The target is an acyl-CoA-binding protein from a Deltaproteobacteria bacterium. Its site is mostly helical, with bordering loops, and mixes hydrophobic and charged side chains. The binder is a nanobody, and both chains are numbered sequentially. All structures and outcomes here are computational predictions, not experimental measurements.

Target sequence: MVLNDDFKSAAERVTQLPKRPPNDILLQLYALFKQSTVGDVTGDRPGFADFEGRAKFDAWNKLQGKSADEAKQEYISLVEKLEQDAAG

Starting nanobody, the first lead: QVQLVETGGGLVQPGGSLKLSCAASGSTVLILSMGWYRQAPGKQRELVATMFDDKPLISEDSVKGRFTISRDNAKNTVYLQMNSLKPEDTAVYYCNARDYPGDDPNYWGQGTQVTVSS

Predicted starting complex, target first:
């Protein structure tokens, strides 16, 4: 499927960005990747002191119900935007 | 890939201080968090501290108030300041780093020995 190839390509290219995106953008990339490959988040929100785990859970949970195809398209679009921003 | 190099371990008397450093090199652009684990002889590796963005997590009550984690994103380096060291802190300290698709630590250093003894 062309979408799946484009998704794999975007996942490879994002590792080659010239500078680190802000953490909220990295969390968005994480969440879209998990929604694309695993689907909806399951389990309980991590405990209060686990800031990273809670941030990952919350970002992924916002995507609950989003289809794998929609998540892949949004992932691809976000990577393309980051590439455009790095070029400009 | 990512390589992690720890420095700053050594032998110190009880009550002393050490500052550990871990420098990341390679494909560091996607590193989401960096942190420290430790493993004492005969025990399992345990989380000591992690830095996510500018938010530190110190995992054990026994080290709260004594250990501080900090990060220099420009140098891709994380530090562990260890004060008021006790013999119970004796362990190999391992740096770890996680990138954005991982749920577990993805990269490990070789470790640096910290020994607290008279």

## Step 1

Problem: What does L30P + D103S, in CDR1 and CDR3, do to the starting nanobody?

Solution: The calculation disfavors it and finds no reliable pose. L30 lay against target V14 and T15, and D103 formed a salt bridge with target K34. Proline's backbone constraint or the lost charge could be responsible.

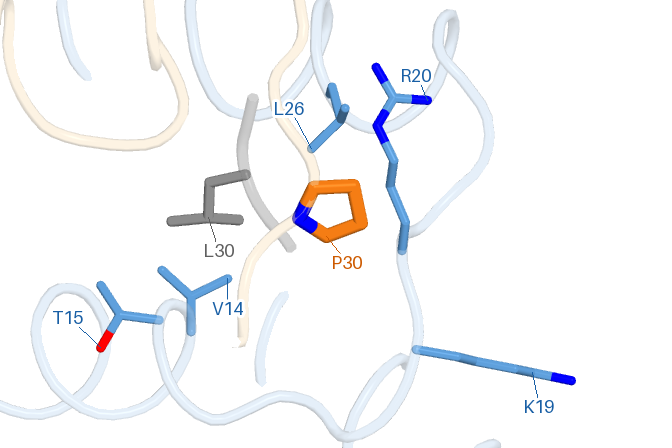
L30P overlaid on the earlier pose near target V14 and T15, with the old side chain gray, the new orange and the target blue. In every panel, a dashed line is a polar contact in that particular model; a bond that most other predictions lack is treated as absent in the text.

## Step 2

Problem: How does V29I + L32M, both in CDR1, fare?

Solution: Predicted affinity is about level, so the lead stays. Like valine, I29 meets target T15, L17, K19 and R20. M32 keeps leucine's contact with target L26 and trades K56 for L27. These similar hydrophobic side chains seem interchangeable.

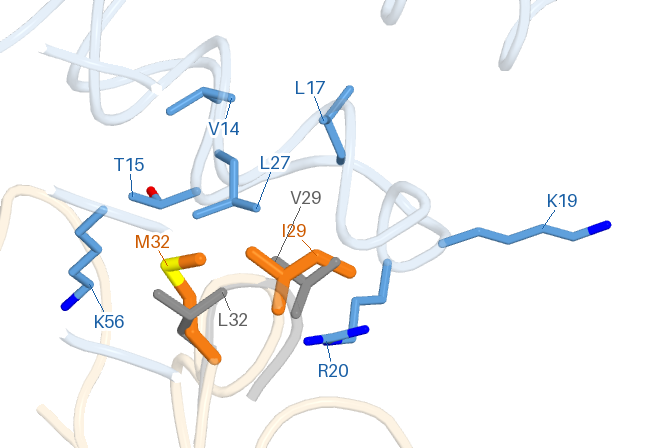
V29I + L32M among target T15, L17, R20 and L27.

## Step 3

Problem: What follows from I31Y + F52R + Y100F, one substitution per CDR?

Solution: Predicted affinity falls, and the placement becomes uncertain. Arginine puts a charge where F52 covered target L27, F51, E52 and A55, while F100 lacks the hydroxyl that bonded to target Y75. I31 bonded to target R20 through its backbone. Any of the three could matter.

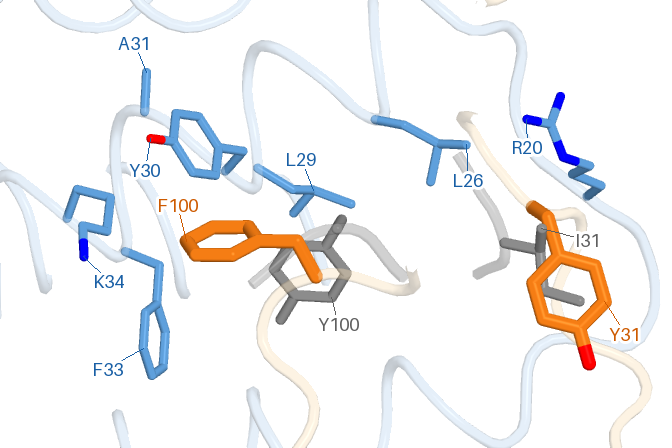
Y100F + I31Y overlaid on the earlier pose near target R20, L29 and Y30.

## Step 4

Problem: Does L30Y + S33K + D103N, in CDR1 and CDR3, help?

Solution: It is predicted to weaken binding, with no dependable complex. Tyrosine may crowd target V14 and T15, lysine may be too long to replace serine's hydrogen bond to target E52, and asparagine cannot form the salt bridge to target K34.

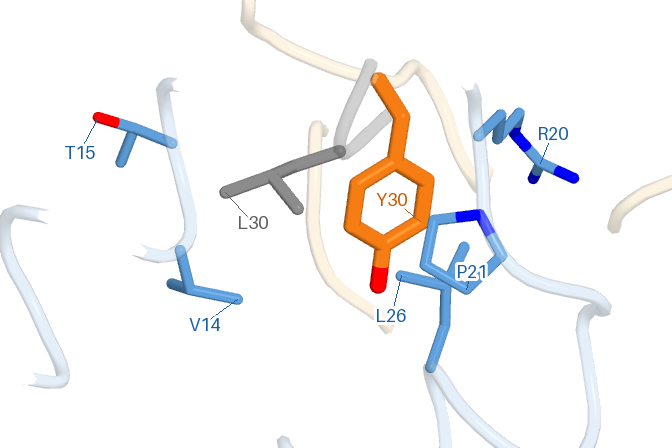
L30Y overlaid on the earlier pose near target V14 and T15.

## Step 5

Problem: What is the effect of L32S in CDR1 + Y100R in CDR3?

Solution: The predicted effect is negative, and the pose is unresolved. L32 contacted target L26 and K56, and Y100 sat among target V14, L29, Y30 and Y75. A charged arginine plausibly suits that largely nonpolar patch poorly, though serine may contribute.

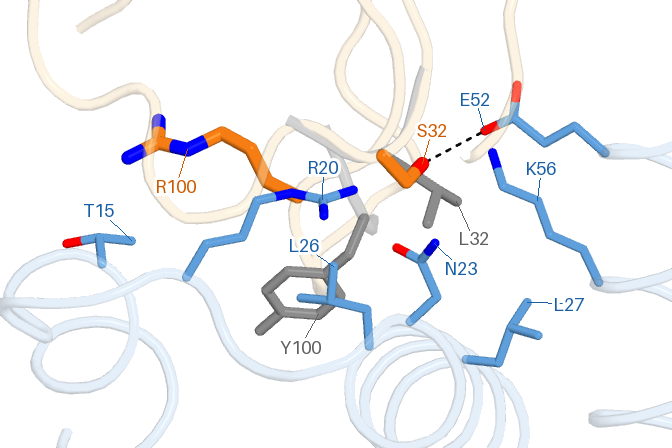
Y100R + L32S near target R20, L26 and E52.

## Step 6

Problem: How does L32Y in CDR1 + F52L in CDR2 compare?

Solution: This pair is predicted to diminish binding and yields no trustworthy pose. Leucine stays hydrophobic but may not match the flat ring of F52 beside target F51, while tyrosine brings a polar tip toward target L26.

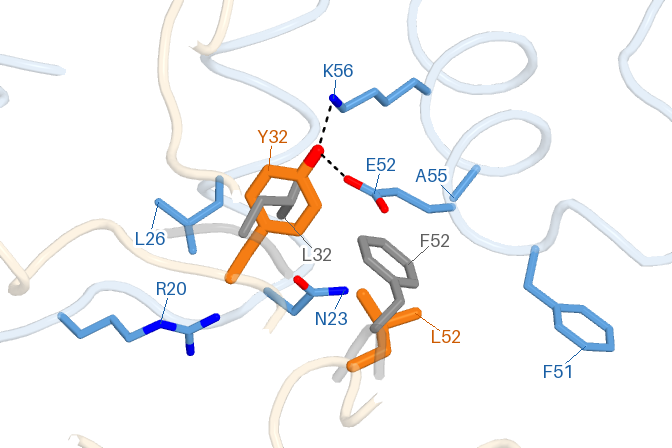
L32Y + F52L near target L26, F51 and A55.

## Step 7

Problem: What about L32W in CDR1 + R98K in CDR3?

Solution: The calculation is essentially indifferent, and the lead stands. W32 adds target L27 and Y30 to leucine's contacts. K98 keeps the salt bridge to target E52 but lies near the like-charged target K56, and binder F52 loses target A55. Gains and losses may cancel.

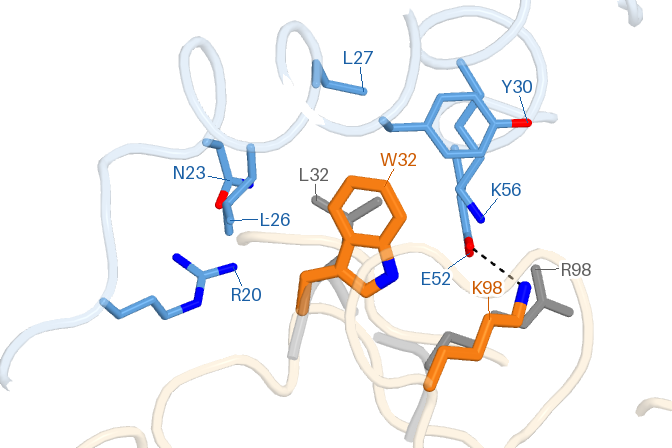
L32W + R98K among target L26, Y30, E52 and K56.

## Step 8

Problem: What does F52S + L57V do in CDR2?

Solution: Predicted binding weakens, and the nanobody cannot be placed reliably. Both side chains shrink, probably uncovering the target surface around F51 and A55 at one position and A49 at the other.

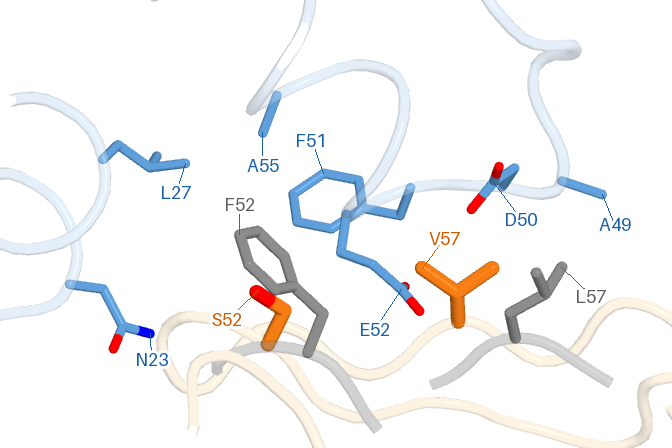
F52S + L57V near target A49, F51 and A55.

## Step 9

Problem: How does K55R + P101G + D103G, in CDR2 and CDR3, fare?

Solution: It is favored by the calculation and becomes the current lead. R55 meets target F51 as lysine did. P101 rested on target F33, whereas G101 makes a backbone hydrogen bond to target Y75. G103 gives up the salt bridge to target K34.

The glycines may let CDR3 settle differently: Y100 leaves target V14, L29 and its bond to Y75, and reaches L27. Binder D53 also gains a salt bridge with target R20.

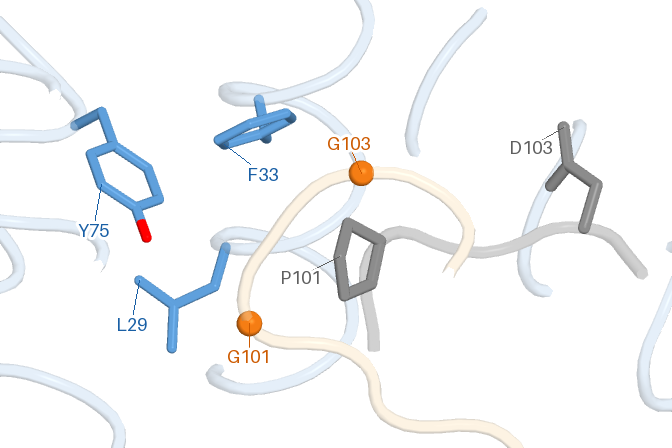
P101G + D103G near target L29, F33 and Y75, with the old binder overlaid on the new pose.

## Step 10

Problem: What comes of L30N in CDR1 + G102R in CDR3?

Solution: Predicted affinity rises, making this the current lead. N30 replaces leucine's nonpolar contact with target V14 by a hydrogen bond to its backbone and stays against target L26. G102 only grazed target F33, but R102 lies along target A11, V14 and T15, bonds to the A11 backbone and pairs with E12. These gains apparently outweigh the loss of binder I31's bond to target R20.

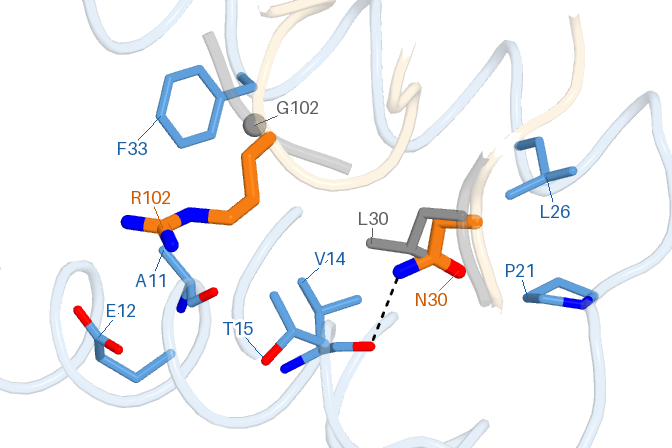
L30N + G102R among target A11, E12, V14 and T15.

## Step 11

Problem: What does Y100W + D104S do in CDR3?

Solution: The predicted effect is strongly negative, and the pose changes. Y100 lay against target L26, L27, Y30 and K56 and hydrogen-bonded to E52, while D104 formed a salt bridge with target K56. W100 and S104 end up by the target's L17 to P21 loop instead. Losing both polar anchors may explain the move.

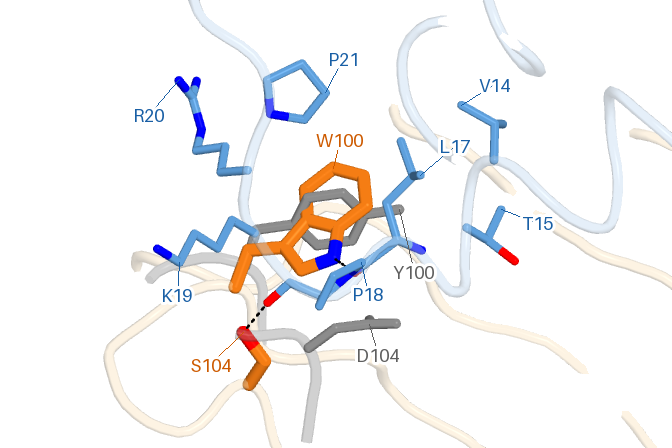
Y100W + D104S near target L17, P18 and R20, with the old binder overlaid on the new pose.

## Step 12

Problem: How does V29A + Y100L + D104E, in CDR1 and CDR3, compare?

Solution: Predicted affinity falls sharply. A29 only brushes the target loop that valine rested on. L100 keeps the backbone bond with target Y30 but loses target E52 and K56. E104 retains the salt bridge to target K56 while approaching the like-charged E52.

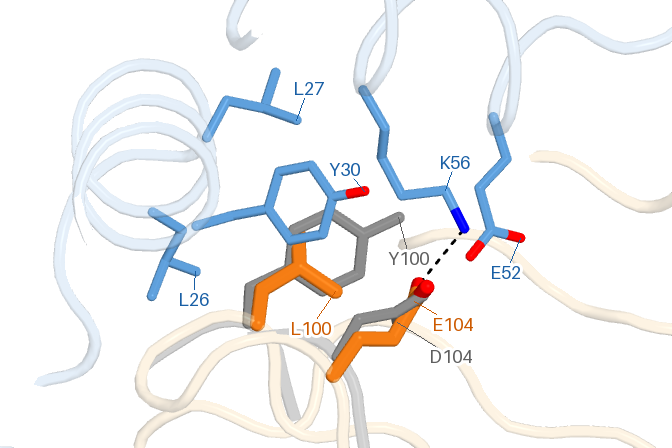
Y100L + D104E among target Y30, E52 and K56.

## Step 13

Problem: And V29A + D104E, with Y100 left in place?

Solution: Predicted binding is roughly unchanged, so the lead is kept. A29 holds only target L17, and E104 again pairs with target K56. Since this variant differs from the previous one only at position 100, Y100L accounts for that large drop, probably through the lost ring and hydroxyl.

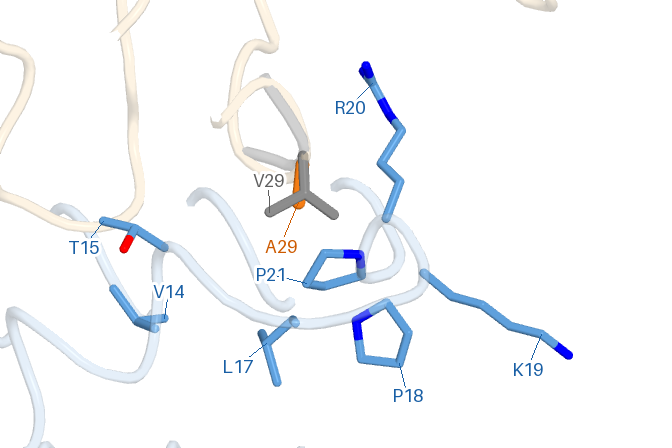
V29A near target L17, K19 and R20.

## Step 14

Problem: What is the effect of L32Y in CDR1 + Y100L in CDR3?

Solution: The pair is disfavored by the calculation. Y32 extends leucine's contact with target L26 to R20 and N23, hydrogen-bonding to the latter. L100, however, loses target L27 and the bond to E52, which likely outweighs those additions.

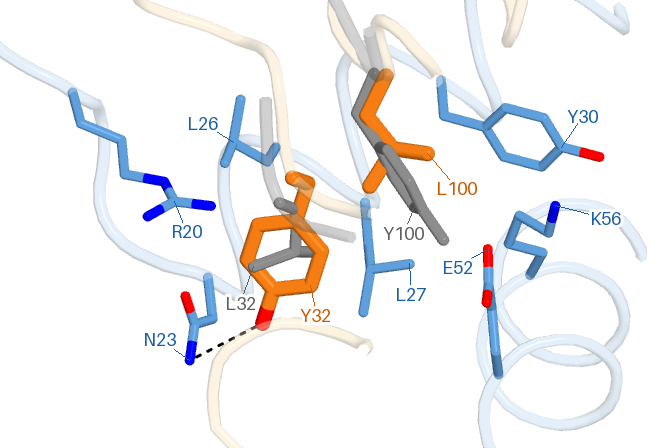
Y100L + L32Y among target N23, L26, Y30 and E52.

## Step 15

Problem: What about L32A in CDR1 + P105V in CDR3?

Solution: It is predicted to boost binding and becomes the current lead. A32 only skims target L26, where leucine sat, and neither residue at 105 holds a steady contact. Binder F52, R98 and R102 gain target L27, E52 and F33 respectively, while binder D53 loses its bonds to target R20 and N23. Direct contacts do not explain the gain; the loops may settle better.

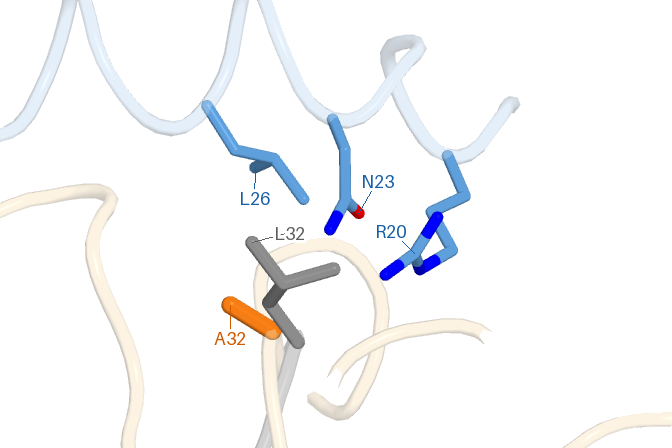
L32A near target R20, N23 and L26.

## Step 16

Problem: How does I31W in CDR1 + G101P in CDR3 fare?

Solution: It is predicted to weaken binding greatly. Both positions keep their backbone bonds, to target R20 and Y75 respectively, and P101 adds contacts with target V14, L26 and L29. Yet binder V29 loses target L17, K19 and R20. Added bulk or rigidity may displace CDR1.

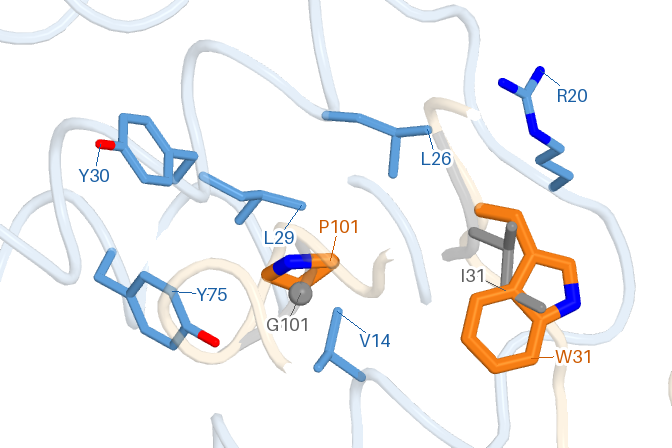
G101P + I31W among target V14, R20, L29 and Y75.

## Step 17

Problem: What happens with N30L + R55K, restoring two starting residues in CDR1 and CDR2?

Solution: Predicted affinity falls. L30 touches target V14, P21 and L26 but cannot make asparagine's hydrogen bond, a plausible cause. K55 still meets target F51, though binder L57 loses that contact.

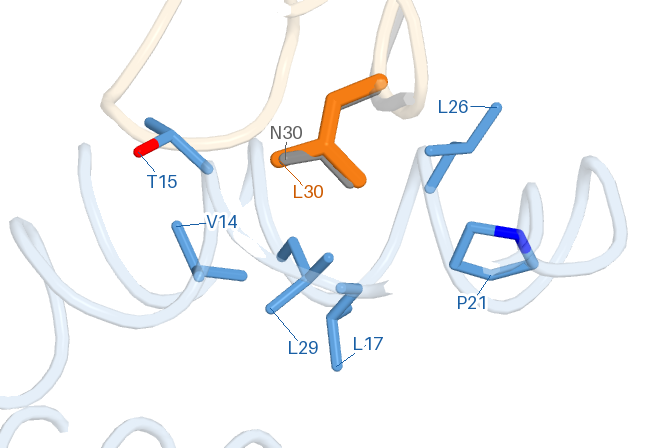
N30L among target V14, P21 and L26.

## Step 18

Problem: What does F52S in CDR2 + G103F in CDR3 do?

Solution: The calculation strongly disfavors it and gives no credible pose. Serine removes the ring that covered target L27, F51, E52 and A55. Phenylalanine may also crowd target Y30, F33 and K34, which glycine only grazed.

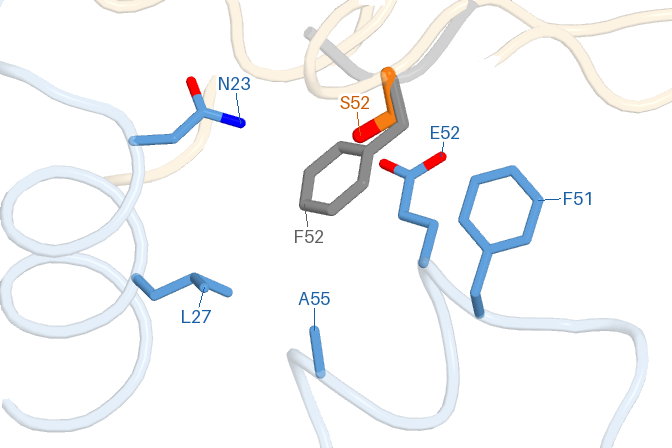
F52S overlaid on the earlier pose near target L27, F51 and A55.

## What the target wants

The best design comes from step 15 and carries L30N + L32A + K55R + P101G + G102R + D103G + P105V. Its modelled interface is confident, and its predicted binding is far stronger than the start's.

Final sequence: QVQLVETGGGLVQPGGSLKLSCAASGSTVNIASMGWYRQAPGKQRELVATMFDDRPLISEDSVKGRFTISRDNAKNTVYLQMNSLKPEDTAVYYCNARDYGRGDVNYWGQGTQVTVSS

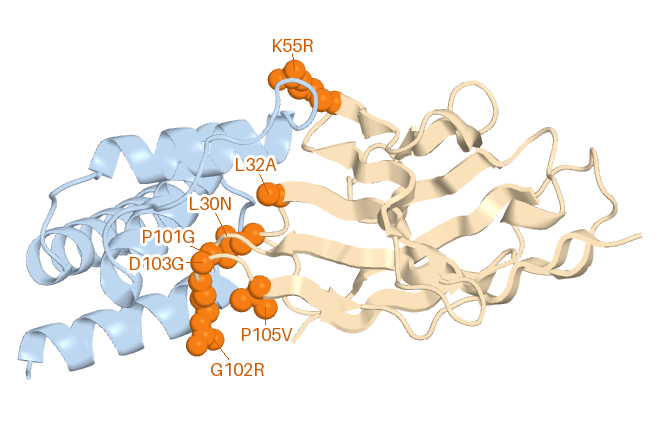
The final complex, with the target pale blue, the binder pale orange and the substituted side chains as orange spheres.

The predictions favor two aromatic anchors on the binder: Y100 against target L26, L27, Y30 and K56, with a hydrogen bond to E52, and F52 against target L27, F51 and A55. Every variant replacing either is disfavored, although only Y100L is isolated.

Around them, the predictions favor matched polar partners: binder S33 and R98 for target E52, an acid at binder 104 for target K56, and binder N30 for the backbone of target V14. In CDR3 they favor glycines at 101 and 103 flanking a long arginine that reaches target A11, T15 and F33. Binder position 29 accepts several aliphatic side chains, and alanine suffices at 32.

The calculations argue against shrinking either aromatic anchor and, less certainly, against bulky or rigid residues at binder positions 31, 101 and 103. Extra contacts alone do not ensure stronger predicted binding.